# Substitutions in a minibinder against RecX

The starting design is an 81-residue helical minibinder that rests mainly on its second helix against the regulatory protein RecX from Cellvibrionales. The target sequence may represent a single domain.

Target: MLEAPADATPAKARNYAMGLLTGRDYSRAELATKLNKRFDNHSAIDEVLQRLADEGLQSDERFAEAFVRSRILRGHGLTRIRQDIRQKGIADELVGQTLDAADVDWMDLAREVAQRKFGQRQAADQRETAKRMRFLQYRGFNYDQIKYALQGCSDDPVNDLGFID

Starting design: SDEEDERLLRKAKRFLERAKRKKFSIFELRTLIDRARRFMAALKELAENGDEEFRKVYRELAEKYEKLRERLREKERRERR

Computed backbone of the complex, before any changes:
Amino acid sequence: MLEAPADATPAKARNYAMGLLTGRDYSRAELATKLNKRFDNHSAIDEVLQRLADEGLQSDERFAEAFVRSRILRGHGLTRIRQDIRQKGIADELVGQTLDAADVDWMDLAREVAQRKFGQRQAADQRETAKRMRFLQYRGFNYDQIKYALQGCSDDPVNDLGFID
Amino acid sequence: SDEEDERLLRKAKRFLERAKRKKFSIFELRTLIDRARRFMAALKELAENGDEEFRKVYRELAEKYEKLRERLREKERRERR
Repeated sequence: MLEAPADATPAKARNYAMGLLTGRDYSRAELATKLNKRFDNHSAIDEVLQRLADEGLQSDERFAEAFVRSRILRGHGLTRIRQDIRQKGIADELVGQTLDAADVDWMDLAREVAQRKFGQRQAADQRETAKRMRFLQYRGFNYDQIKYALQGCSDDPVNDLGFID
Repeated sequence: SDEEDERLLRKAKRFLERAKRKKFSIFELRTLIDRARRFMAALKELAENGDEEFRKVYRELAEKYEKLRERLREKERRERR
């Protein structure tokens, strides 16, 4: 049973990935991108990734949970979080499960974010109200959440202001 | 390489220092436990074949891992009643 020396690239790719994983969780897709770039798209990289996932050293589930939590703490709304996490290669089903499990009151979060940014002062006019709405929309909150977040600050009819087309 | 191994060792020591905080949420405890496991996996071969310092840090990680798991169990029991 004589064999040529084995290709060491799978072991090197594993060690490189292990080093990355000590720093933080990675999605499988993000880790794949780093390994393929470092090891010239070596054919064994998918198996390396699969084994790391089987051993629980890499987990899309842990990555998604950490990602969502971090974005909520930064004051991001549901729409922006979905957009960003999808770019990390997380399956839509897992995105939905992760967001449901986070059990976030998005209405209250939007109001909390608005209070941190604008304080308790009422908007001086409709132009300022529209600026506040655009800020919250950029943060990823939907129209109902934005309306709720701003409704307690003024008598201005928030419902009459348009959203970006 | 020896320099990559030393970097990993330094990262593990910094992790152990950061894990000395007294208060962690359930999520934070799970995160620390999973990171400790990943450090142990990355250092396992070095601890088996390397010098005493790698073995010492591996043992410290294993001890911290078990302590964090116990803290998680205690916190989960209190919050579940």

On the binder's second helix, Arg38 hydrogen-bonds to the backbone of target Leu21, packs against Leu21 and Leu57, and forms a salt bridge with Asp25, while lying near the like-charged Arg62. Binder Asp34 pairs with that same Arg62. Binder Arg35 and Phe39 meet target Thr22, Ala41 meets Leu57, and Ala42 meets Met18. Further along the target, Glu65, Ala66 and Arg69 support binder Phe27. From the first helix, Lys11 hydrogen-bonds to the backbone of target Gly19.

All structures and binding effects here are computed, not measured. Each mutant is made from, and compared with, the best design so far, called the parent.

## Arg38Lys and Ala41Lys

What happens with lysine at both positions? The mutant ranks far worse. Lys38 retains the arginine's contacts, and Lys41 stays against target Leu57 while adding a salt bridge to Glu55. Binder Asp34, however, now lies near the like-charged target Asp25. That repulsion may contribute, but the contacts do not clearly explain so large a loss.

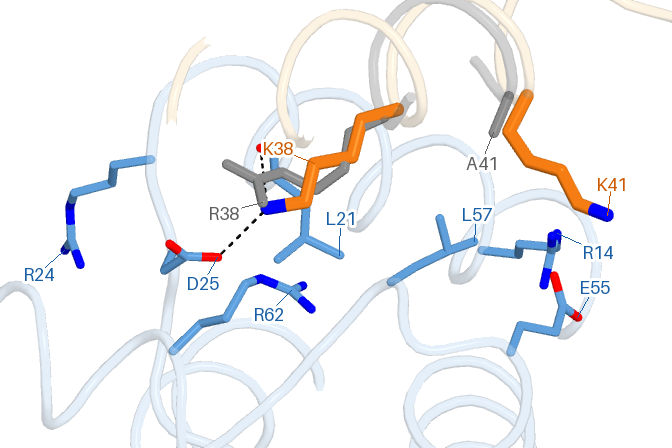
Arg38Lys and Ala41Lys near target Leu21, Asp25, Glu55 and Leu57, with old side chains gray, new ones orange and target residues blue. In every panel, a dashed line is a polar contact in that particular model; the text follows the consensus of the predictions, so the two can differ.

## Leu8Asn

How does a polar residue fare at position 8, on the first helix? It is predicted to be very damaging. Leu8 only grazes target Thr22, and Asn8 grazes Gly19 and Thr22, so the contacts say little. The leucine may instead support the binder's own structure.

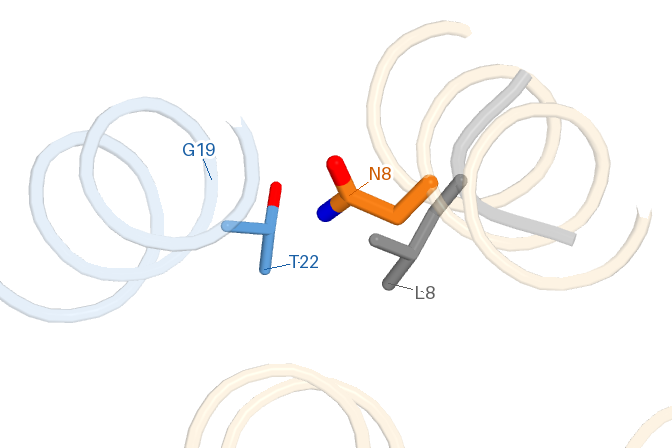
Leu8Asn beside target Gly19 and Thr22.

## Asp34Tyr and Arg38Glu

What follows from removing one charge and reversing another? This mutant ranks far worse and cannot be placed reliably on the target. It gives up the pairings of binder Asp34 with target Arg62 and binder Arg38 with target Asp25. A glutamate near Asp25 could be repelled, though either substitution might be responsible.

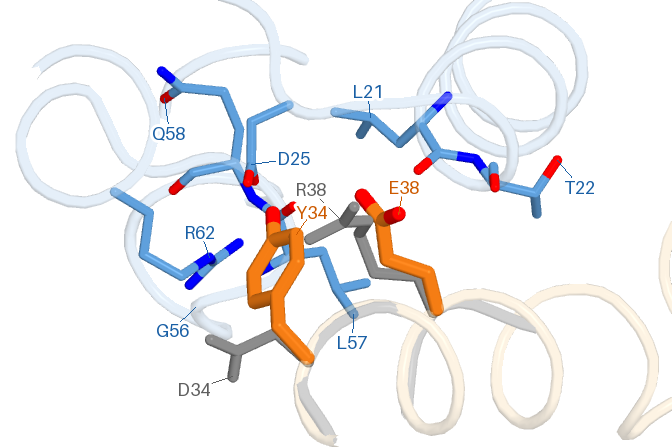
Asp34Tyr and Arg38Glu laid onto the parent's pose, near target Leu21, Asp25, Leu57 and Arg62.

## Phe27Ile and Ala42Gly

What do smaller side chains do at opposite ends of the second helix's contact surface? The pair is predicted to be highly damaging, and the binder's position becomes uncertain. Isoleucine lacks the ring that lies on target Glu65, Ala66 and Arg69. Glycine removes the methyl group touching target Met18 and tends to loosen helices. Their effects cannot be separated.

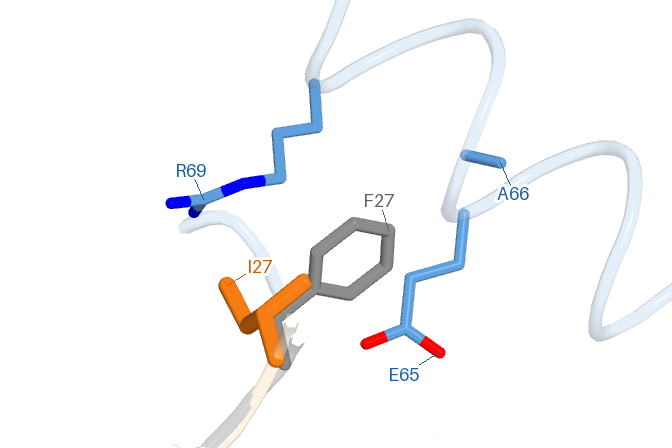
Phe27Ile laid onto the parent's pose, beside target Glu65, Ala66 and Arg69.

## Arg35Thr and Arg38Leu

How does the binder respond to replacing both arginines? It ranks far worse, with no dependable docked structure. The arginine side chains that bond to the backbone of target Thr22 and Leu21 are both gone, as is the charge that Arg38 offers Asp25. Losing both may leave this polar stretch without a partner.

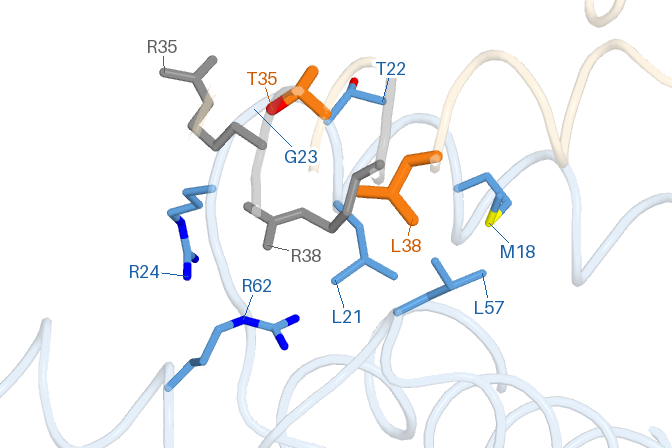
Arg35Thr and Arg38Leu near target Leu21, Thr22, Arg24 and Leu57.

## Arg38Val

What does a short, branched side chain do at position 38? The mutant is predicted to bind more tightly and becomes the parent. Val38 packs against target Leu21 and Thr22, giving up the salt bridge to Asp25 but also removing a positive charge near Arg62.

Binder Arg35 takes over the polar work. Its hydrogen bond moves from the backbone of target Thr22 to that of Leu21, it packs on Thr22 and Arg24, and in this parent it pairs with Asp25. The gain plausibly comes from this division of labor, which the Thr35 and Leu38 mutant had no arginine to provide.

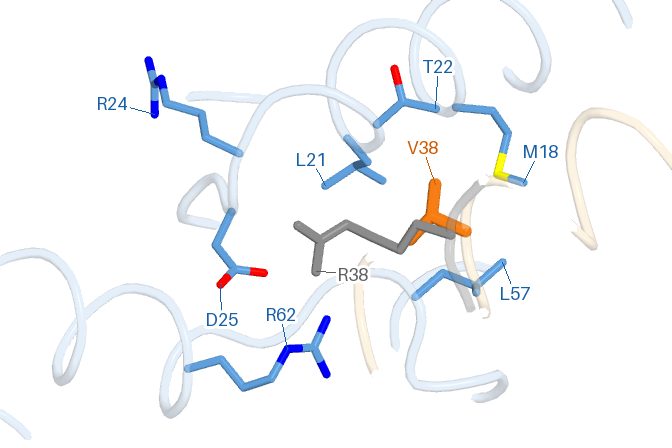
Arg38Val among target Met18, Leu21, Thr22, Asp25 and Arg62.

## Phe39Ala

What is the effect of trimming this ring to a methyl group? Predicted binding is much weaker. Phe39 packs on target Thr22, which Ala39 scarcely reaches, and binder Lys11 loses the hydrogen bond it makes to Thr22 in the parent. A new salt bridge from binder Glu4 to the target's own Arg38 does not compensate. The ring probably helps enclose the threonine.

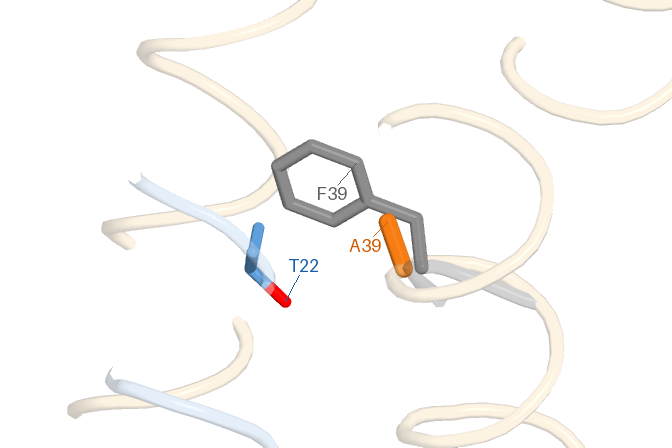
Phe39Ala beside target Thr22.

## Leu8Val

How does valine compare with leucine at position 8? It ranks worse. The faint contact with target Thr22 disappears, while binder Arg30 gains a salt bridge to target Glu65. These changes hardly explain the loss, but nonpolar character alone appears insufficient here.

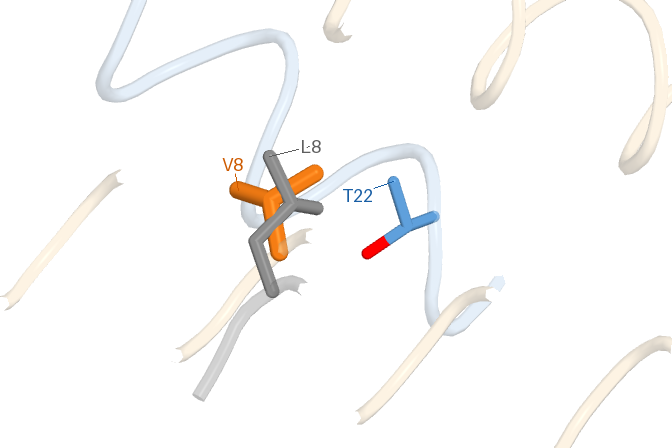
Leu8Val near target Thr22.

## Val38Trp

What happens when position 38 carries a large ring? Tryptophan is predicted to be severely damaging. It keeps the valine's contacts with target Leu21 and Thr22, adds Met18 and Leu57, and hydrogen-bonds to the Leu57 backbone, but the whole binder shifts. Binder Lys11 loses its bond to target Gly19, and binder Phe27 slides from Glu65 and Ala66 toward Ser70 and Leu73. The extra bulk seems to buy local contact at the expense of the overall fit.

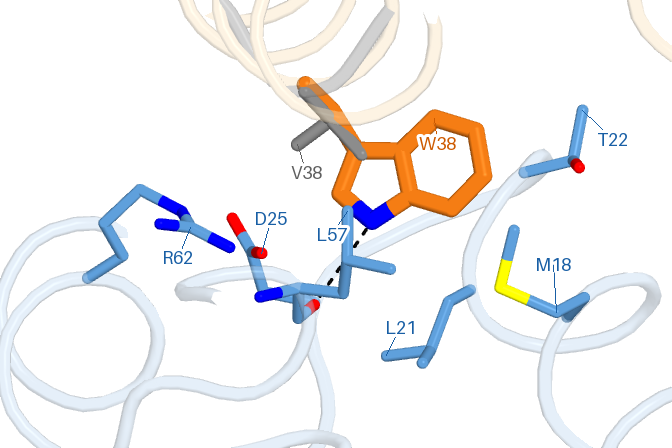
Val38Trp near target Met18, Leu21, Thr22 and Leu57, with the old binder laid onto the new pose.

## Leu8Ala

What about alanine, a good helix former, at position 8? The mutant is predicted to bind more weakly. Only the slight touch on target Thr22 is lost. Since alanine and valine both fall short, leucine's size may matter, perhaps for packing within the binder.

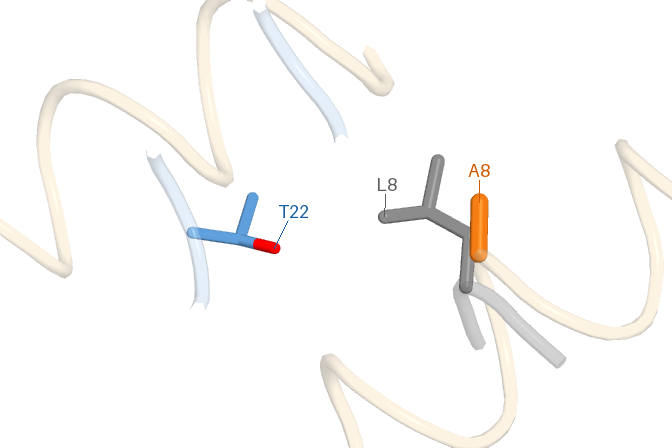
Leu8Ala near target Thr22.

## Lys11Glu and Phe39Thr

What comes of changing two neighbors of target Thr22 together? The result ranks far worse. Thr39 still packs on Thr22, but Glu11 only brushes Gly19, Thr22 and Gly23. Unlike lysine, glutamate cannot donate hydrogen bonds to the Gly19 backbone and Thr22. That is a plausible cause, although losing the Phe39 ring is costly even alone.

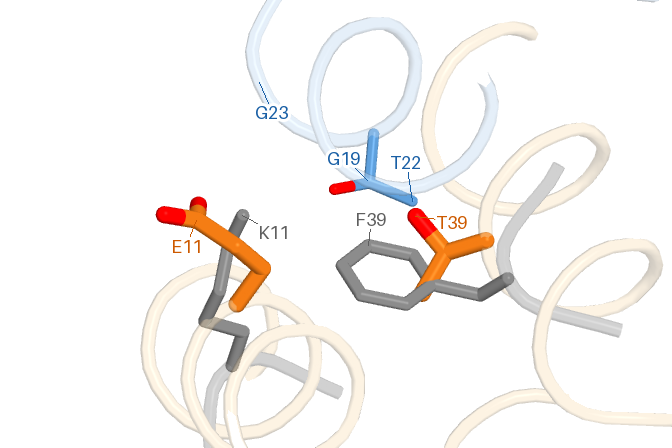
Lys11Glu and Phe39Thr by target Gly19, Thr22 and Gly23.

## Leu8Thr and Lys11Tyr

How do two hydroxyl-bearing residues perform on the first helix? Together they are predicted to weaken binding greatly. Tyr11 packs on target Thr22 and Gly23 but makes neither of the lysine's hydrogen bonds, and Thr8 grazes Gly19 and Thr22. Binder Phe27 also loses contact with target Ala66. Other replacements of Leu8 hurt by themselves, so tyrosine cannot take all the blame.

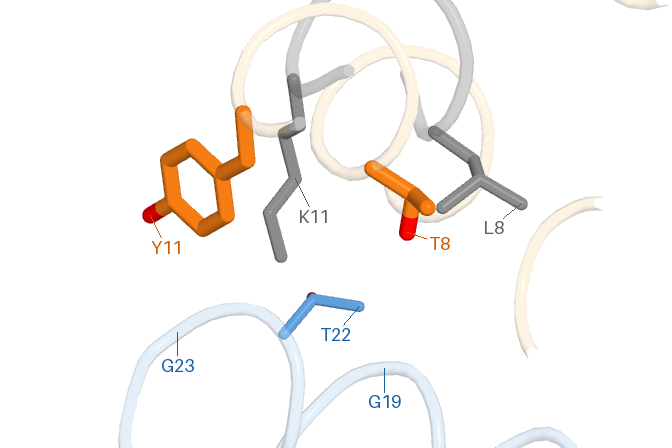
Leu8Thr and Lys11Tyr by target Gly19, Thr22 and Gly23.

## Leu9Ala

What does shortening the adjacent leucine do? It is predicted to be tolerated, ranking about level with the parent, which is kept. Neither Leu9 nor Ala9 makes lasting contact with the target, consistent with a side chain that contributes little to the interface.

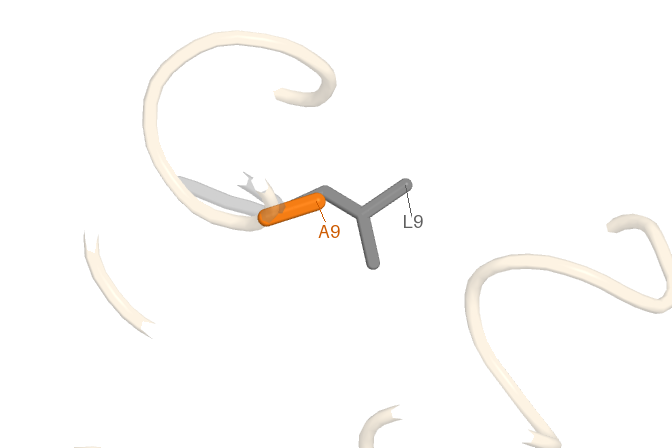
Leu9Ala, with no target residue close enough to be drawn.

## Ala42Leu and Glu70Arg

What results from enlarging position 42 and reversing a charge on the third helix? The mutant ranks far worse. Leu42 packs on target Met18, which Ala42 touches only lightly in the parent, but binder Lys11 loses its bonds to both Gly19 and Thr22. Position 70 stays clear of the target with either residue. Leucine may wedge the partners apart, though an indirect effect of Arg70 remains possible.

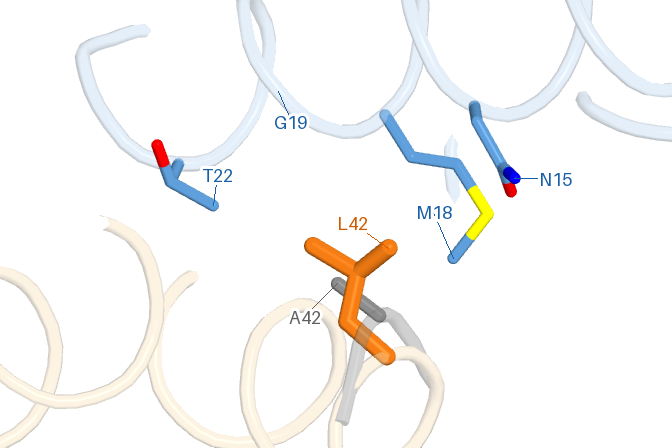
Ala42Leu among target Asn15, Met18, Gly19 and Thr22.

## Phe27Trp

How does a larger ring behave at position 27? Predicted binding is essentially unchanged, so the parent keeps Phe27. Tryptophan lies on the same target residues, Glu65, Ala66 and Arg69. This patch appears to accept either aromatic residue without rewarding extra size.

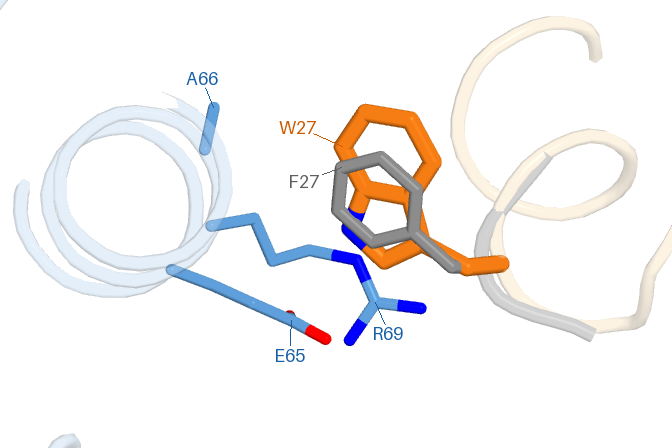
Phe27Trp against target Glu65, Ala66 and Arg69.

## Arg35Gln

What happens when position 35 stays polar but loses its charge? Glutamine is predicted to be very damaging. Arg35 bonds to the backbone of target Leu21, packs on Thr22 and Arg24, and pairs with Asp25, whereas Gln35 holds no stable contact. Arginine's reach and charge both seem important, supporting the idea that it anchors the Val38 design.

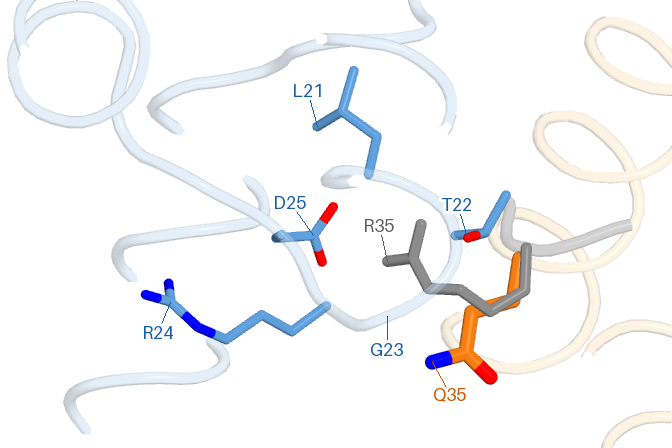
Arg35Gln near target Leu21, Thr22, Arg24 and Asp25.

## Asp34Thr and Ala41Val

How do two branched residues fare on the second helix? The pair is predicted to be advantageous, and both substitutions are kept. Thr34 still packs on target Arg62, without the aspartate's salt bridge. Val41 retains the alanine's contact with target Leu57 and adds Met18, which binder Val38 now reaches too. Fuller nonpolar packing is a reasonable explanation, but neither substitution is tested alone.

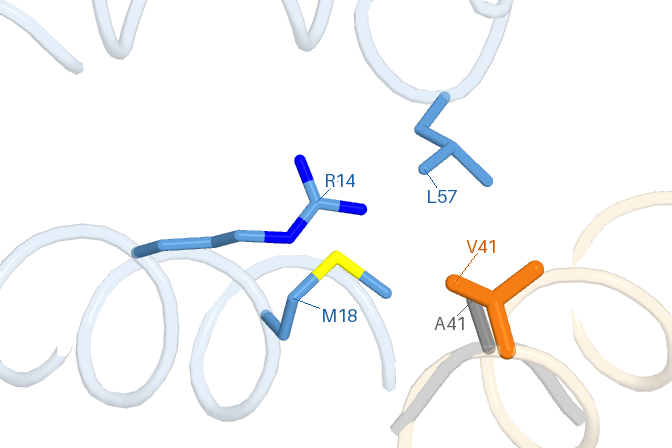
Ala41Val beside target Arg14, Met18 and Leu57.

## What this target wants from a binder

The best design carries Asp34Thr, Arg38Val and Ala41Val. It ranks far better than the start and has a confidently predicted interface.

Final design: SDEEDERLLRKAKRFLERAKRKKFSIFELRTLITRARVFMVALKELAENGDEEFRKVYRELAEKYEKLRERLREKERRERR

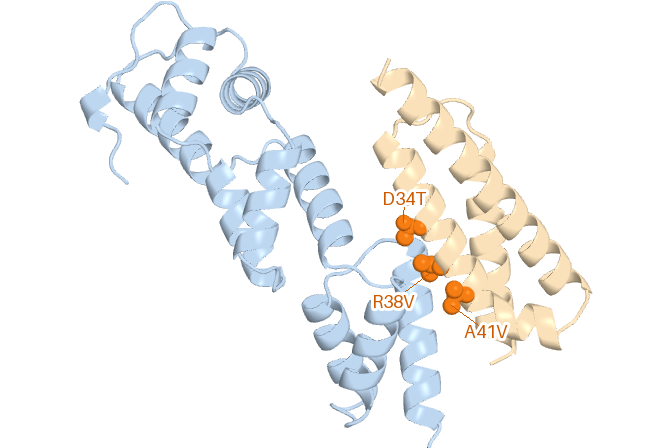
The final complex, with the target pale blue, the binder pale orange and side chains that differ from the start as orange spheres.

The predictions favor compact nonpolar side chains over target Met18, Leu21 and Leu57, supplied by valine at binder positions 38 and 41, with a small alanine at 42. Around this patch they favor long, positively charged hydrogen-bond donors: binder Arg35 for the Leu21 backbone and Asp25, and Lys11 for Gly19 and Thr22. Binder Arg37, never varied, also bonds to the backbone of target Glu55 and packs on Leu57.

The favored designs keep phenylalanine at binder position 39 against target Thr22, an aromatic ring at 27 against Glu65, Ala66 and Arg69, and leucine at 8 despite its slight contact. Position 34 can meet target Arg62 without a salt bridge, at least alongside Val41.

The predictions argue against shortening binder Arg35, Phe39 or Leu8, giving up the hydrogen bonds of Lys11, or placing a large ring at 38. Added contacts appear to help only when the existing anchors stay in place.